# Tuning a minibinder against a bacterial diphosphokinase

Target sequence: MTDGWTPCVVALGSNLGDREDLAQRALADIRAAEGFVLRAASSVRETLALGADGVDLEAPRYLNQVILLDSAWSPERTLGLLLGIEQAHGRVRGDQRDTKRYANRTLDLDLITYGDLVVQSPSLSLPHPRAHERRFVLEPWNEVDPEAVLPGRGLVATLLGGLAPDAP

Starting binder sequence: MTREEHEAYLTPEQRELYREVWREFDEEEAAGVFDDLSDPKAMRLFVKLMGGLWLLAKIAREQLQ

Here is the predicted structure of the unmutated complex.
């Protein structure tokens, strides 16, 4: 652990199974994680699933949510722990090869920010390199923190207001 | 919950696996493997081991119910 707590923003997405129950279980795992303190969670938003052929009304919809948490860990350990939780929820028994072919994720946990850190490397990109373009990140983030700043990009409220009307 | 608390709610087979994965994690951490998670091999191993530990911790919590 480090000597202090670092505020982090995490985007949660799910698109398979009982999506609402999966989101709640993921939040429970985050609450239970040593060195994480859950500070806030946005309301859950639904978006249409996009396949190779466009909008798929038959597929389960995506649920999106933003989570504010404090981490006692380094940025890399924070990412690794989130990926570990993601993996624990994303396993499909006996079918790892085929899972990748069919949009194989049941839970996504994306680290959006780690404090004010700006870093770009093959293993770690903070802030998340596409967060500033994504309504499904910026909107719930603005909901839970109207004063939020995306390091290197500016106010989340301003970024959200600048999105194209059809931004995802 | 602590490692010991999770073990209390696992079956004997699950407990032995939990201990084995923790042992591997502790050995790799002591060897400094996780000191630099920018190394993709180190990150993959970290995620593999932590993912397994989280799964078994989740199973323990469910069996507590």
């Amino acid at each position: 652990m480090t000597d202090g707590w670092t505020p982090c923003v995490v985007a949660l997405g799910s698109n398979l199974g009982d999506r609402e129950d999966l989101a709640q279980r993921a939040l429970a795992d985050i609450r239970a994680a040593e060195g994480f303190v859950l500070r806030a969670a946005s309301s859950v938003r639904e978006t249409l699933a996009l396949g190779a052929d466009g909008v798929d009304l038959e597929a389960p919809r995506y649920l999106n949510q933003v989570i504010l948490l404090d981490s006692a860990w380094s940025p890399e350990r924070t990412l690794g722990l989130l990926l570990g939780i993601e993996q624990a929820h994303g396993r499909v028994r006996g079918d790892q090869r085929d899972t990748k072919r069919y949009a194989n994720r049941t839970l996504d946990l994306d680290l959006i920010t780690y404090g004010d850190l700006v870093v770009q490397s093959p293993s770690l990109s903070l802030p998340h390199p596409r967060a500033h373009e994504r309504r499904f990140v910026l909107e719930p983030w603005n909901e839970v923190d109207p004063e939020a700043v995306l390091p290197g990009r500016g106010l989340v409220a301003t970024l959200l207001g600048g999105l194209a009307p059809d931004a995802p | 919950m602590t490692r010991e608390e999770h073990e209390a709610y696992l079956t004997p087979e699950q407990r032995e696996l939990y201990r084995e994965v923790w042992r591997e994690f502790d050995e790799e951490e002591a060897a400094g493997v996780f000191d630099d998670l920018s190394d993709p091999k180190a990150m993959r191993l970290f995620v593999k081991l932590m993912g397994g530990l989280w799964l078994l911790a989740k199973i323990a919590r469910e069996q507590l119910q």

The target was 2-amino-4-hydroxy-6-hydroxymethyldihydropteridine diphosphokinase from Actinomycetes, or possibly one domain of it. The 65-residue binder laid its third helix across a mostly helical site, where the target's Gly80, Leu81, Leu83 and Ile85 formed a nonpolar patch. Charged target residues flanked it: Arg25 and Asp29 near the end of binder helix 3, and Glu76 and Arg77 near helix 2 and the loop after it.

All structures and binding effects described here were computed, not measured. Each candidate was made from the best design so far and compared with it, and edits were carried forward only where stated.

## Helix 3 and its neighbours

The first candidate carried K58R in helix 3, where the binder's Lys58 sat close to another positive charge, the target's Arg25. The edit was predicted to boost binding and was kept. Arg58 still faced that like charge, but it packed against Arg25 and the target's His89, while the binder's Glu62 gained a salt bridge to Arg25. Arginine's broad, flat end probably offered more packing surface.

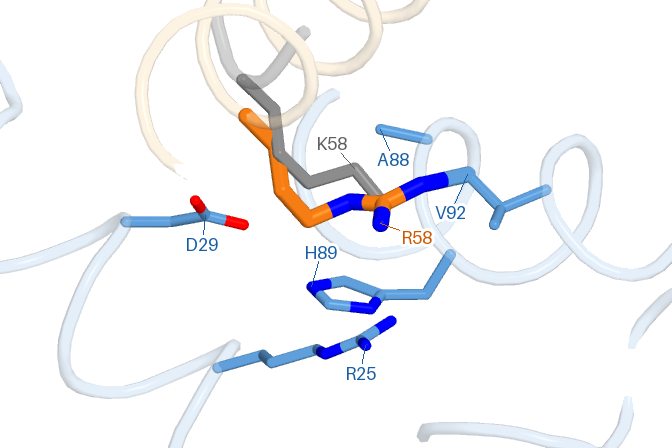
K58R near target Arg25, Asp29 and His89, with the old side chain gray, the new one orange and target residues blue. Dashes in these pictures mark polar contacts in a single prediction; the text follows the consensus of the predictions, so the two can differ.

Next came W22F/F46R. The binder's Trp22, in helix 2, had no lasting target contact, whereas Phe46, in helix 3, lay against the target's Arg77, Gly80 and Leu81. Computed binding went down sharply, and no reliable pose emerged. A positive charge beside Arg77 in place of a nonpolar ring seemed the likelier cause, though the edits were not separated.

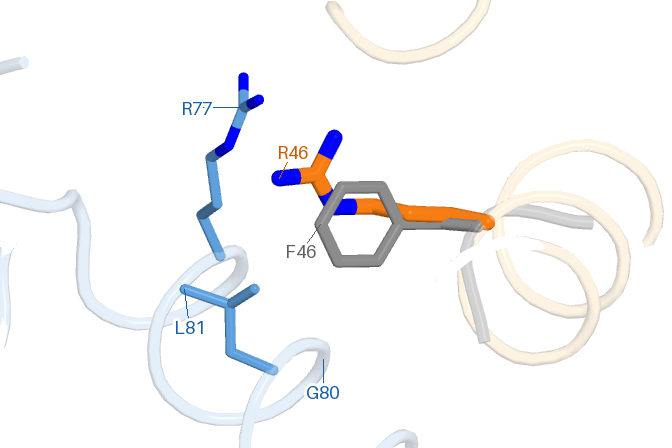
F46R laid onto the earlier pose, with target Arg77, Gly80 and Leu81.

## The loop and the rim around Arg77

L37E/L55H replaced two binder leucines. Leu37, in the loop, rested on the target's Glu76 and Arg77, and Leu55, in helix 3, grazed the target's Ala88. The pair was predicted to be very damaging, and the binder could not be placed with confidence. Glu76 may have repelled the new glutamate, but the histidine could also have contributed.

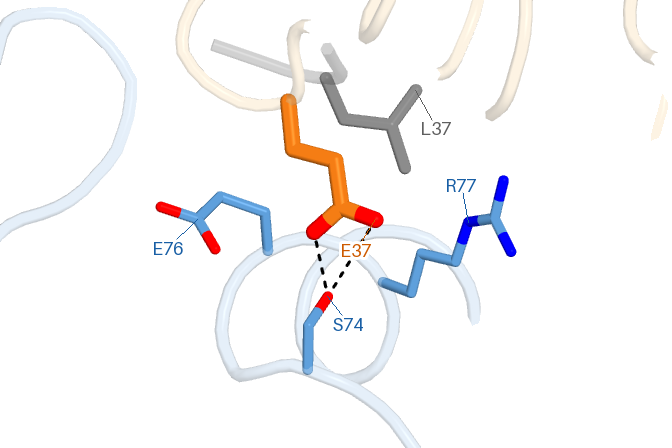
L37E beside target Ser74, Glu76 and Arg77.

E29H changed the binder's Glu29, a helix 2 residue that formed a salt bridge with the target's Arg77. It was expected to reduce affinity greatly and left the pose uncertain. Histidine is mostly neutral, so it presumably could not replace the charge pairing.

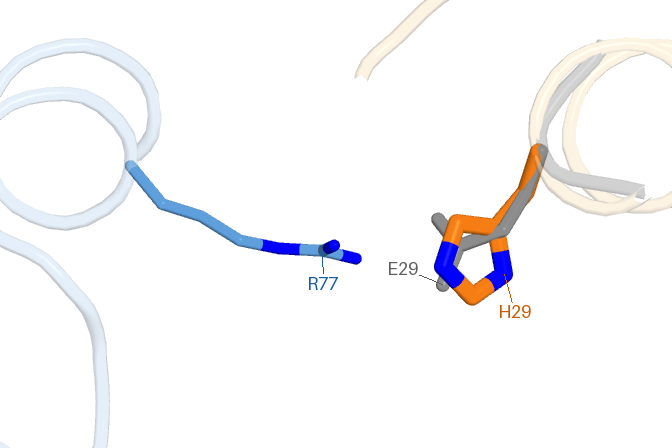
E29H laid onto the earlier pose, next to target Arg77.

L37P put proline in place of the loop leucine that leaned on the target's Glu76 and Arg77. This candidate was far inferior by the score, with no dependable pose. Proline has less reach and restricts the backbone, and either property might have disturbed the loop's fit.

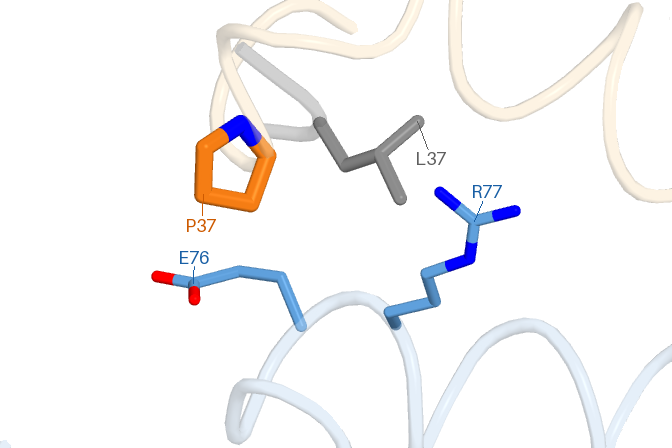
L37P overlaid on the earlier pose, with target Glu76 and Arg77.

L37V/K48E shortened the same leucine and reversed the charge of binder Lys48, which brushed the target's Gln87 from helix 3. Computed binding fell steeply, and the binder's placement was unclear. Valine may have been too short for the loop contact, although the charge reversal could not be ruled out.

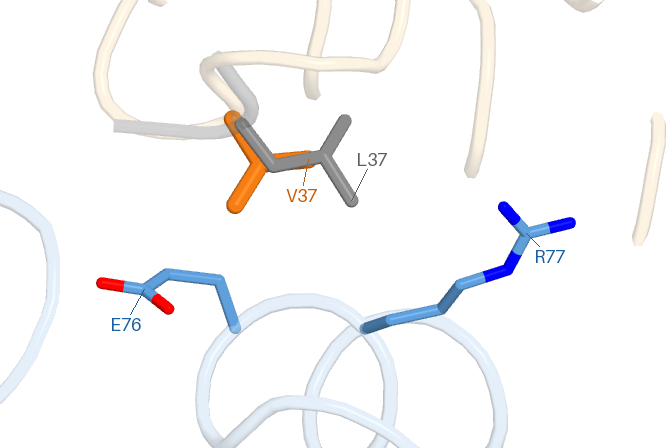
L37V on the earlier pose, beside target Glu76 and Arg77.

## The nonpolar patch

F46E/V47I altered adjacent binder residues: Phe46, over the target's Arg77, Gly80 and Leu81, and Val47, against its Leu83 and Gln87. The edits were predicted to diminish binding severely, and no trustworthy pose resulted. Isoleucine adds only one carbon, so the cost of burying glutamate seemed the more plausible explanation.

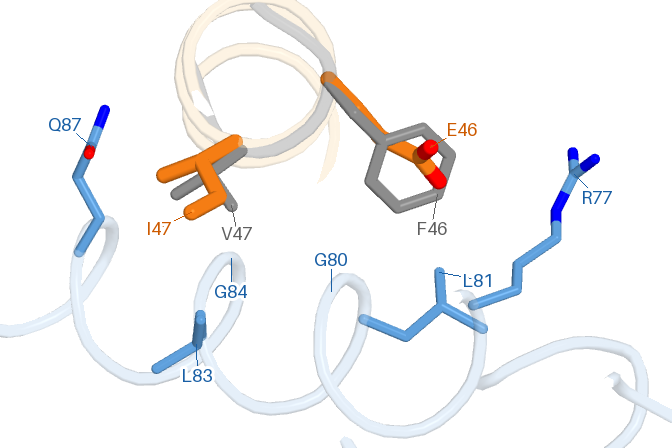
F46E/V47I laid onto the earlier pose, with target Arg77, Gly80, Leu81, Leu83 and Gln87.

F46Q exchanged only that phenylalanine, this time for a polar but uncharged residue. It was predicted to be highly damaging, again without a settled pose. No new charge was needed to do harm here, which suggested that the ring's nonpolar packing itself mattered.

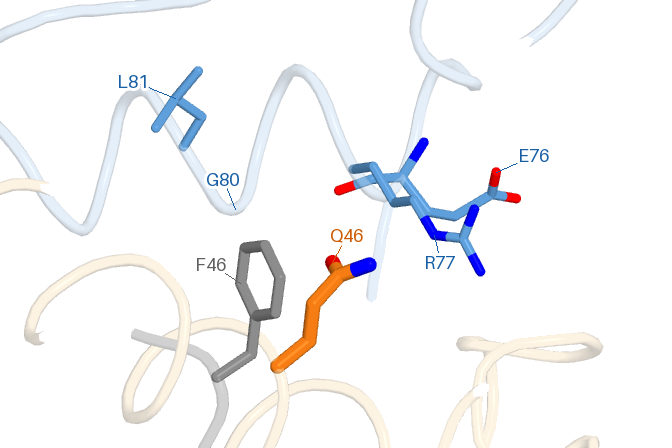
F46Q with target Glu76, Arg77, Gly80 and Leu81.

E28M/W54M introduced two methionines into the binder. Glu28, in helix 2, made no regular target contact, while Trp54, in helix 3, spanned the target's Asp29, Ala32, Ala33, Gly84 and Ile85. Computed binding went up substantially, and both edits were carried forward. Met28 still had no regular partner, but Met54 settled against Leu81, Gly84 and Ile85. A flexible chain may have fitted this patch better than a bulky, rigid ring, though neither edit was tested alone.

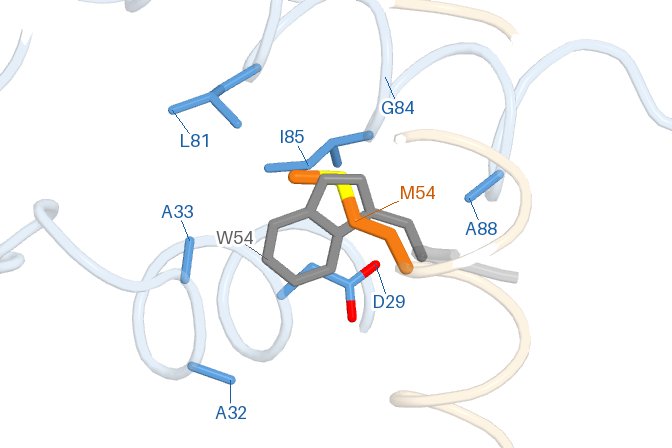
W54M among target Asp29, Ala32, Ala33, Leu81, Gly84 and Ile85.

## Where the rim meets the patch

E29K reversed the charge of the binder glutamate paired with the target's Arg77. The candidate was inferior by the score. The binder adopted a different pose in which Lys29 had no consistent contact, as might follow from turning an attraction into a repulsion.

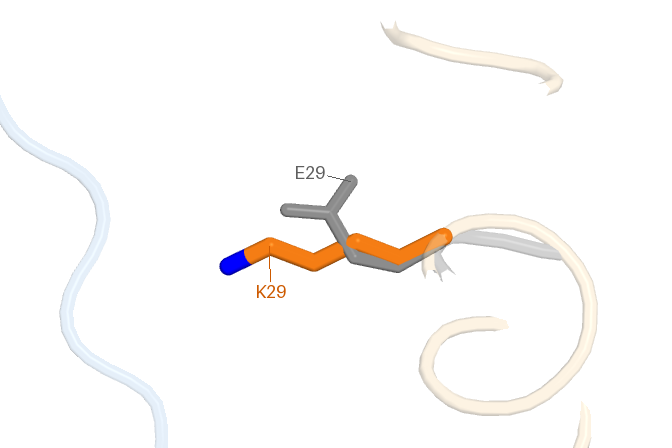
E29K with the old binder laid onto the new pose and no target residue near enough to draw.

F46L/V47F shrank binder residue 46, on the target's Arg77, Gly80 and Leu81, and enlarged residue 47, on its Gly80, Leu83 and Gln87. This was expected to reduce affinity markedly, and it gave no convincing pose. Both residues remained hydrophobic, so shape probably counted as well as greasiness.

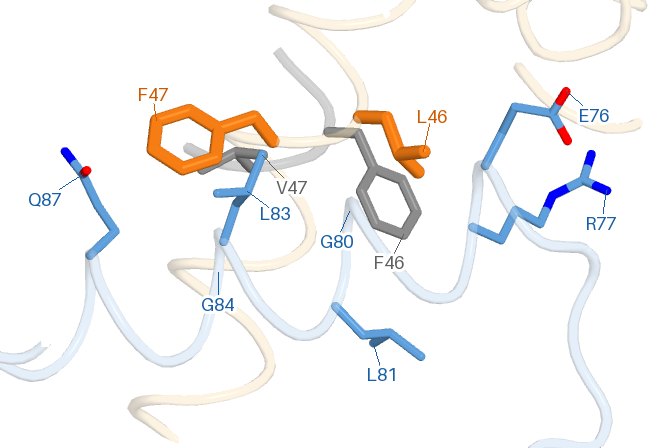
F46L/V47F facing target Arg77, Gly80, Leu81, Leu83 and Gln87.

M43T/M50Q made two helix 3 positions more polar. Binder Met43 had covered the target's Gly80, and Met50 its Leu81. Computed binding dropped a long way. Gln50 still touched Leu81, but Thr43 had no stable contact and binder Val47 lost Gly80. Glycine lets a partner approach closely, and uncovering it may have been costly, as may setting an amide against leucine.

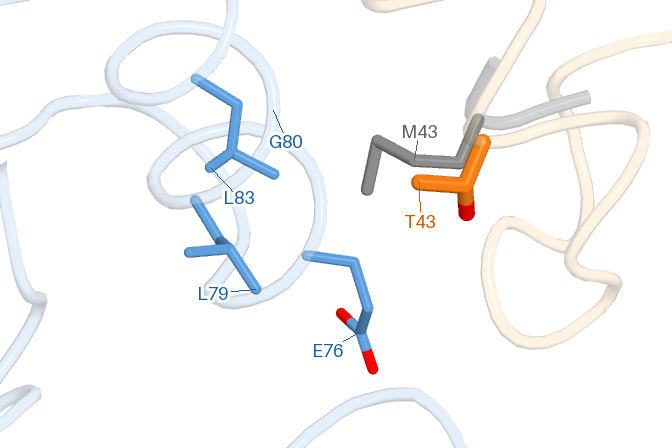
M43T near target Glu76, Leu79, Gly80 and Leu83.

L37K placed a positive charge where the binder's loop leucine met the target's Glu76 and Arg77. It was predicted to diminish binding greatly. Lys37 did form a salt bridge with Glu76, and binder Asp35 gained one with Arg77. However, residue 37 no longer packed against Arg77, Met43 shifted from the target's Gly80 to Glu76, and Phe46 lost Leu81. The new charge pairs apparently could not repay the lost packing.

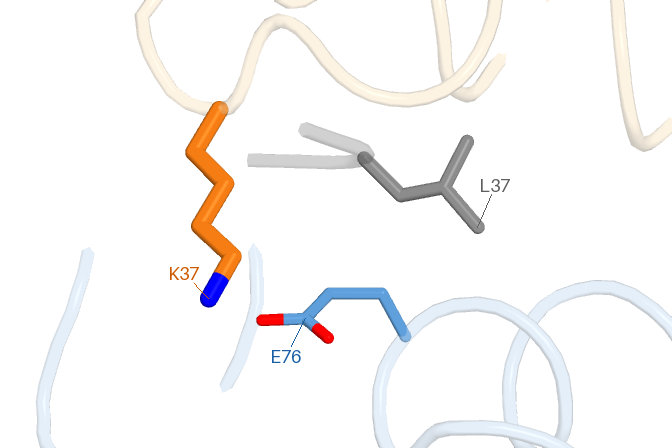
L37K and target Glu76, with the old binder laid onto the new pose.

## The edges of the interface

E29D/R58W edited both flanks. Binder Glu29 paired with the target's Arg77, while Arg58 lay against its Arg25 and His89 and hydrogen-bonded to the latter. The combination was far inferior by the score. In a changed pose, Asp29 only skimmed the target's Arg91 and Arg93, and Trp58 rested on its Ser123 and Leu124. Either the shorter acid or the loss of arginine could have unsettled the original arrangement.

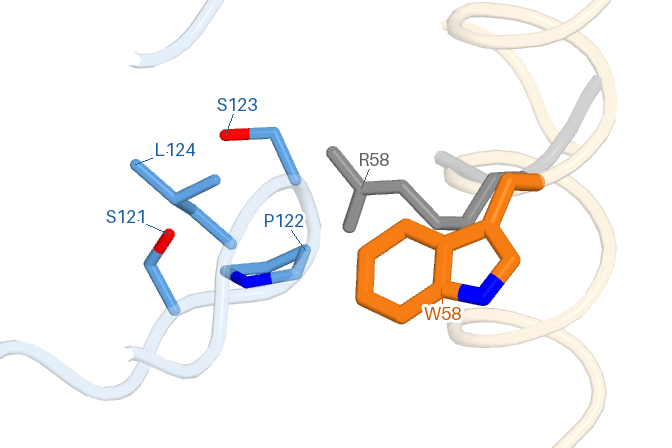
R58W near target Pro122, Ser123 and Leu124, with the old binder laid onto the new pose.

F25Y/L55V added a hydroxyl to binder Phe25, in helix 2, which lightly touched the target's Arg77, and shortened Leu55, which sat on its Ala88. The pair was predicted to be strongly damaging. Tyr25 grazed the target's Trp73 and Arg77, and Val55 kept Ala88. Elsewhere, the backbone of binder Phe34 gained a hydrogen bond to Arg77, and Met54 traded the target's Gly84 for Ala33. Binder Arg61 lost its salbridge to the target's Asp29 and approached its Arg31, an unfavorable exchange that may have driven the decline.

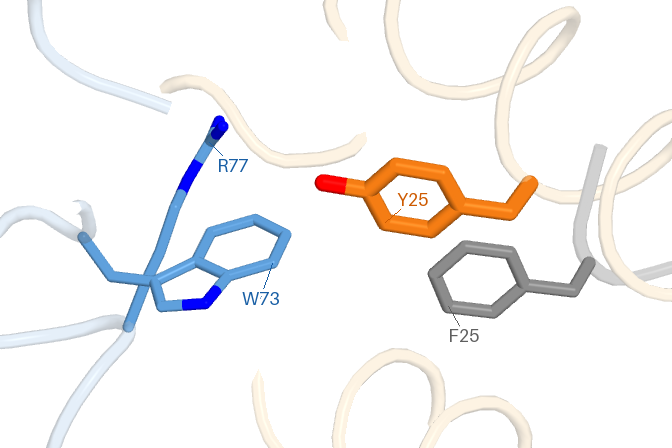
F25Y beside target Trp73 and Arg77.

L53I/L64A changed two leucines in binder helix 3, neither in sustained contact with the target. The edits were expected to enhance affinity, and both were kept. Neither new residue engaged the target, so the contacts did not explain the gain.

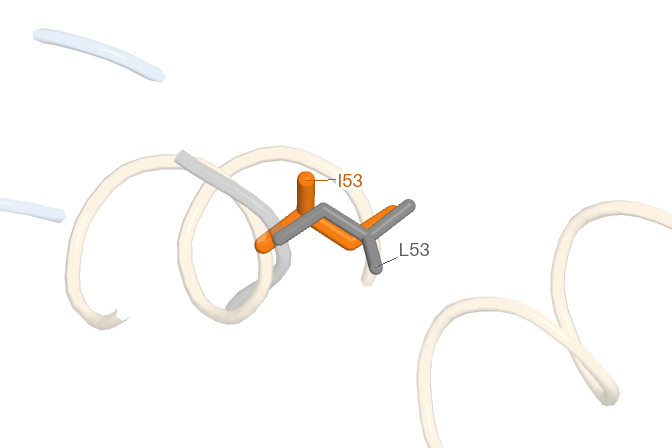
L53I, with no target residue close enough to draw.

H6Y/L55A combined an edit at binder His6, in helix 1 and without a regular partner, with a trim of Leu55 over the target's Ala88. The pair was predicted to be tolerated, with about the same binding, and was not kept. Tyr6 brushed the target's Ala32, Ala55 still met Ala88, and Arg58 lost its hydrogen bond to His89. Position 55 seemed not to need a large side chain, unless the tyrosine compensated.

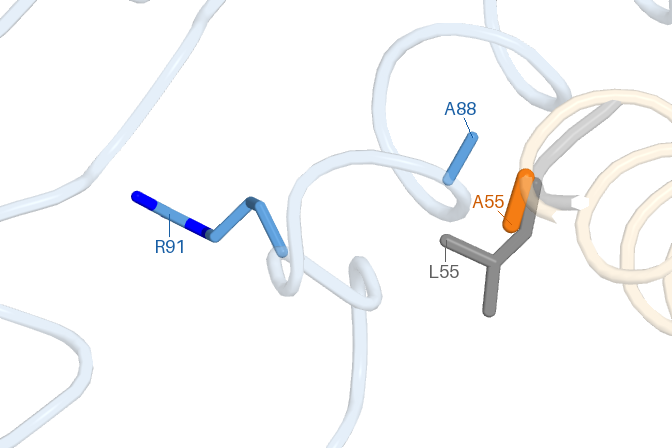
L55A near target Ala88 and Arg91.

S38H enlarged a binder loop serine that just reached the target's Glu76 and Ser123. Computed binding was essentially unchanged, and the serine stayed. His38 packed against Glu76 and hydrogen-bonded to it, but at the rim such a bond may only have replaced one with water.

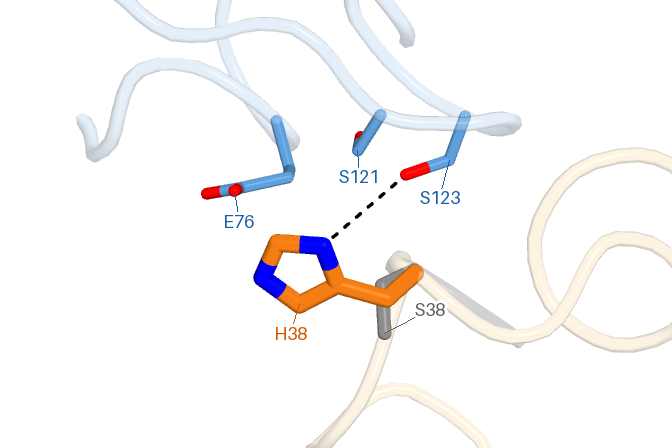
S38H with target Glu76, Ser121 and Ser123.

## What this target wants from a binder

The best design overall carried E28M/L53I/W54M/K58R/L64A and was predicted to bind far better than the start.

Final sequence: MTREEHEAYLTPEQRELYREVWREFDEMEAAGVFDDLSDPKAMRLFVKLMGGIMLLARIAREQAQ

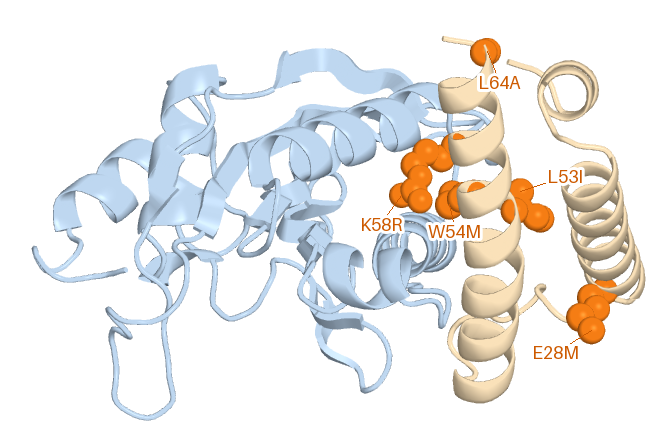
The final complex, with the target pale blue, the binder pale orange and side chains that differ from the start as orange spheres.

The predictions favored a closely fitted nonpolar face on helix 3: phenylalanine at 46 over the target's Arg77, Gly80 and Leu81, supported by Met43, Val47 and Met50, with a flexible methionine at 54 against Leu81, Gly84 and Ile85. Of these, only position 46 was tested alone. On one flank they favored leucine at binder position 37 and glutamate at 29, both meeting the target's Arg77. On the other they favored Arg58 against the target's His89, accompanied by salt bridges from binder Arg61 to Asp29 and from binder Glu62 to Arg25.

They disfavored polar or charged residues on the nonpolar face, moving the aromatic ring from 46 to 47, and every replacement tried for Leu37 or Glu29. Positions 6, 38 and perhaps 55 looked more forgiving. An extra salt bridge or hydrogen bond did not by itself raise predicted binding, so the favored course was to preserve the central packing first.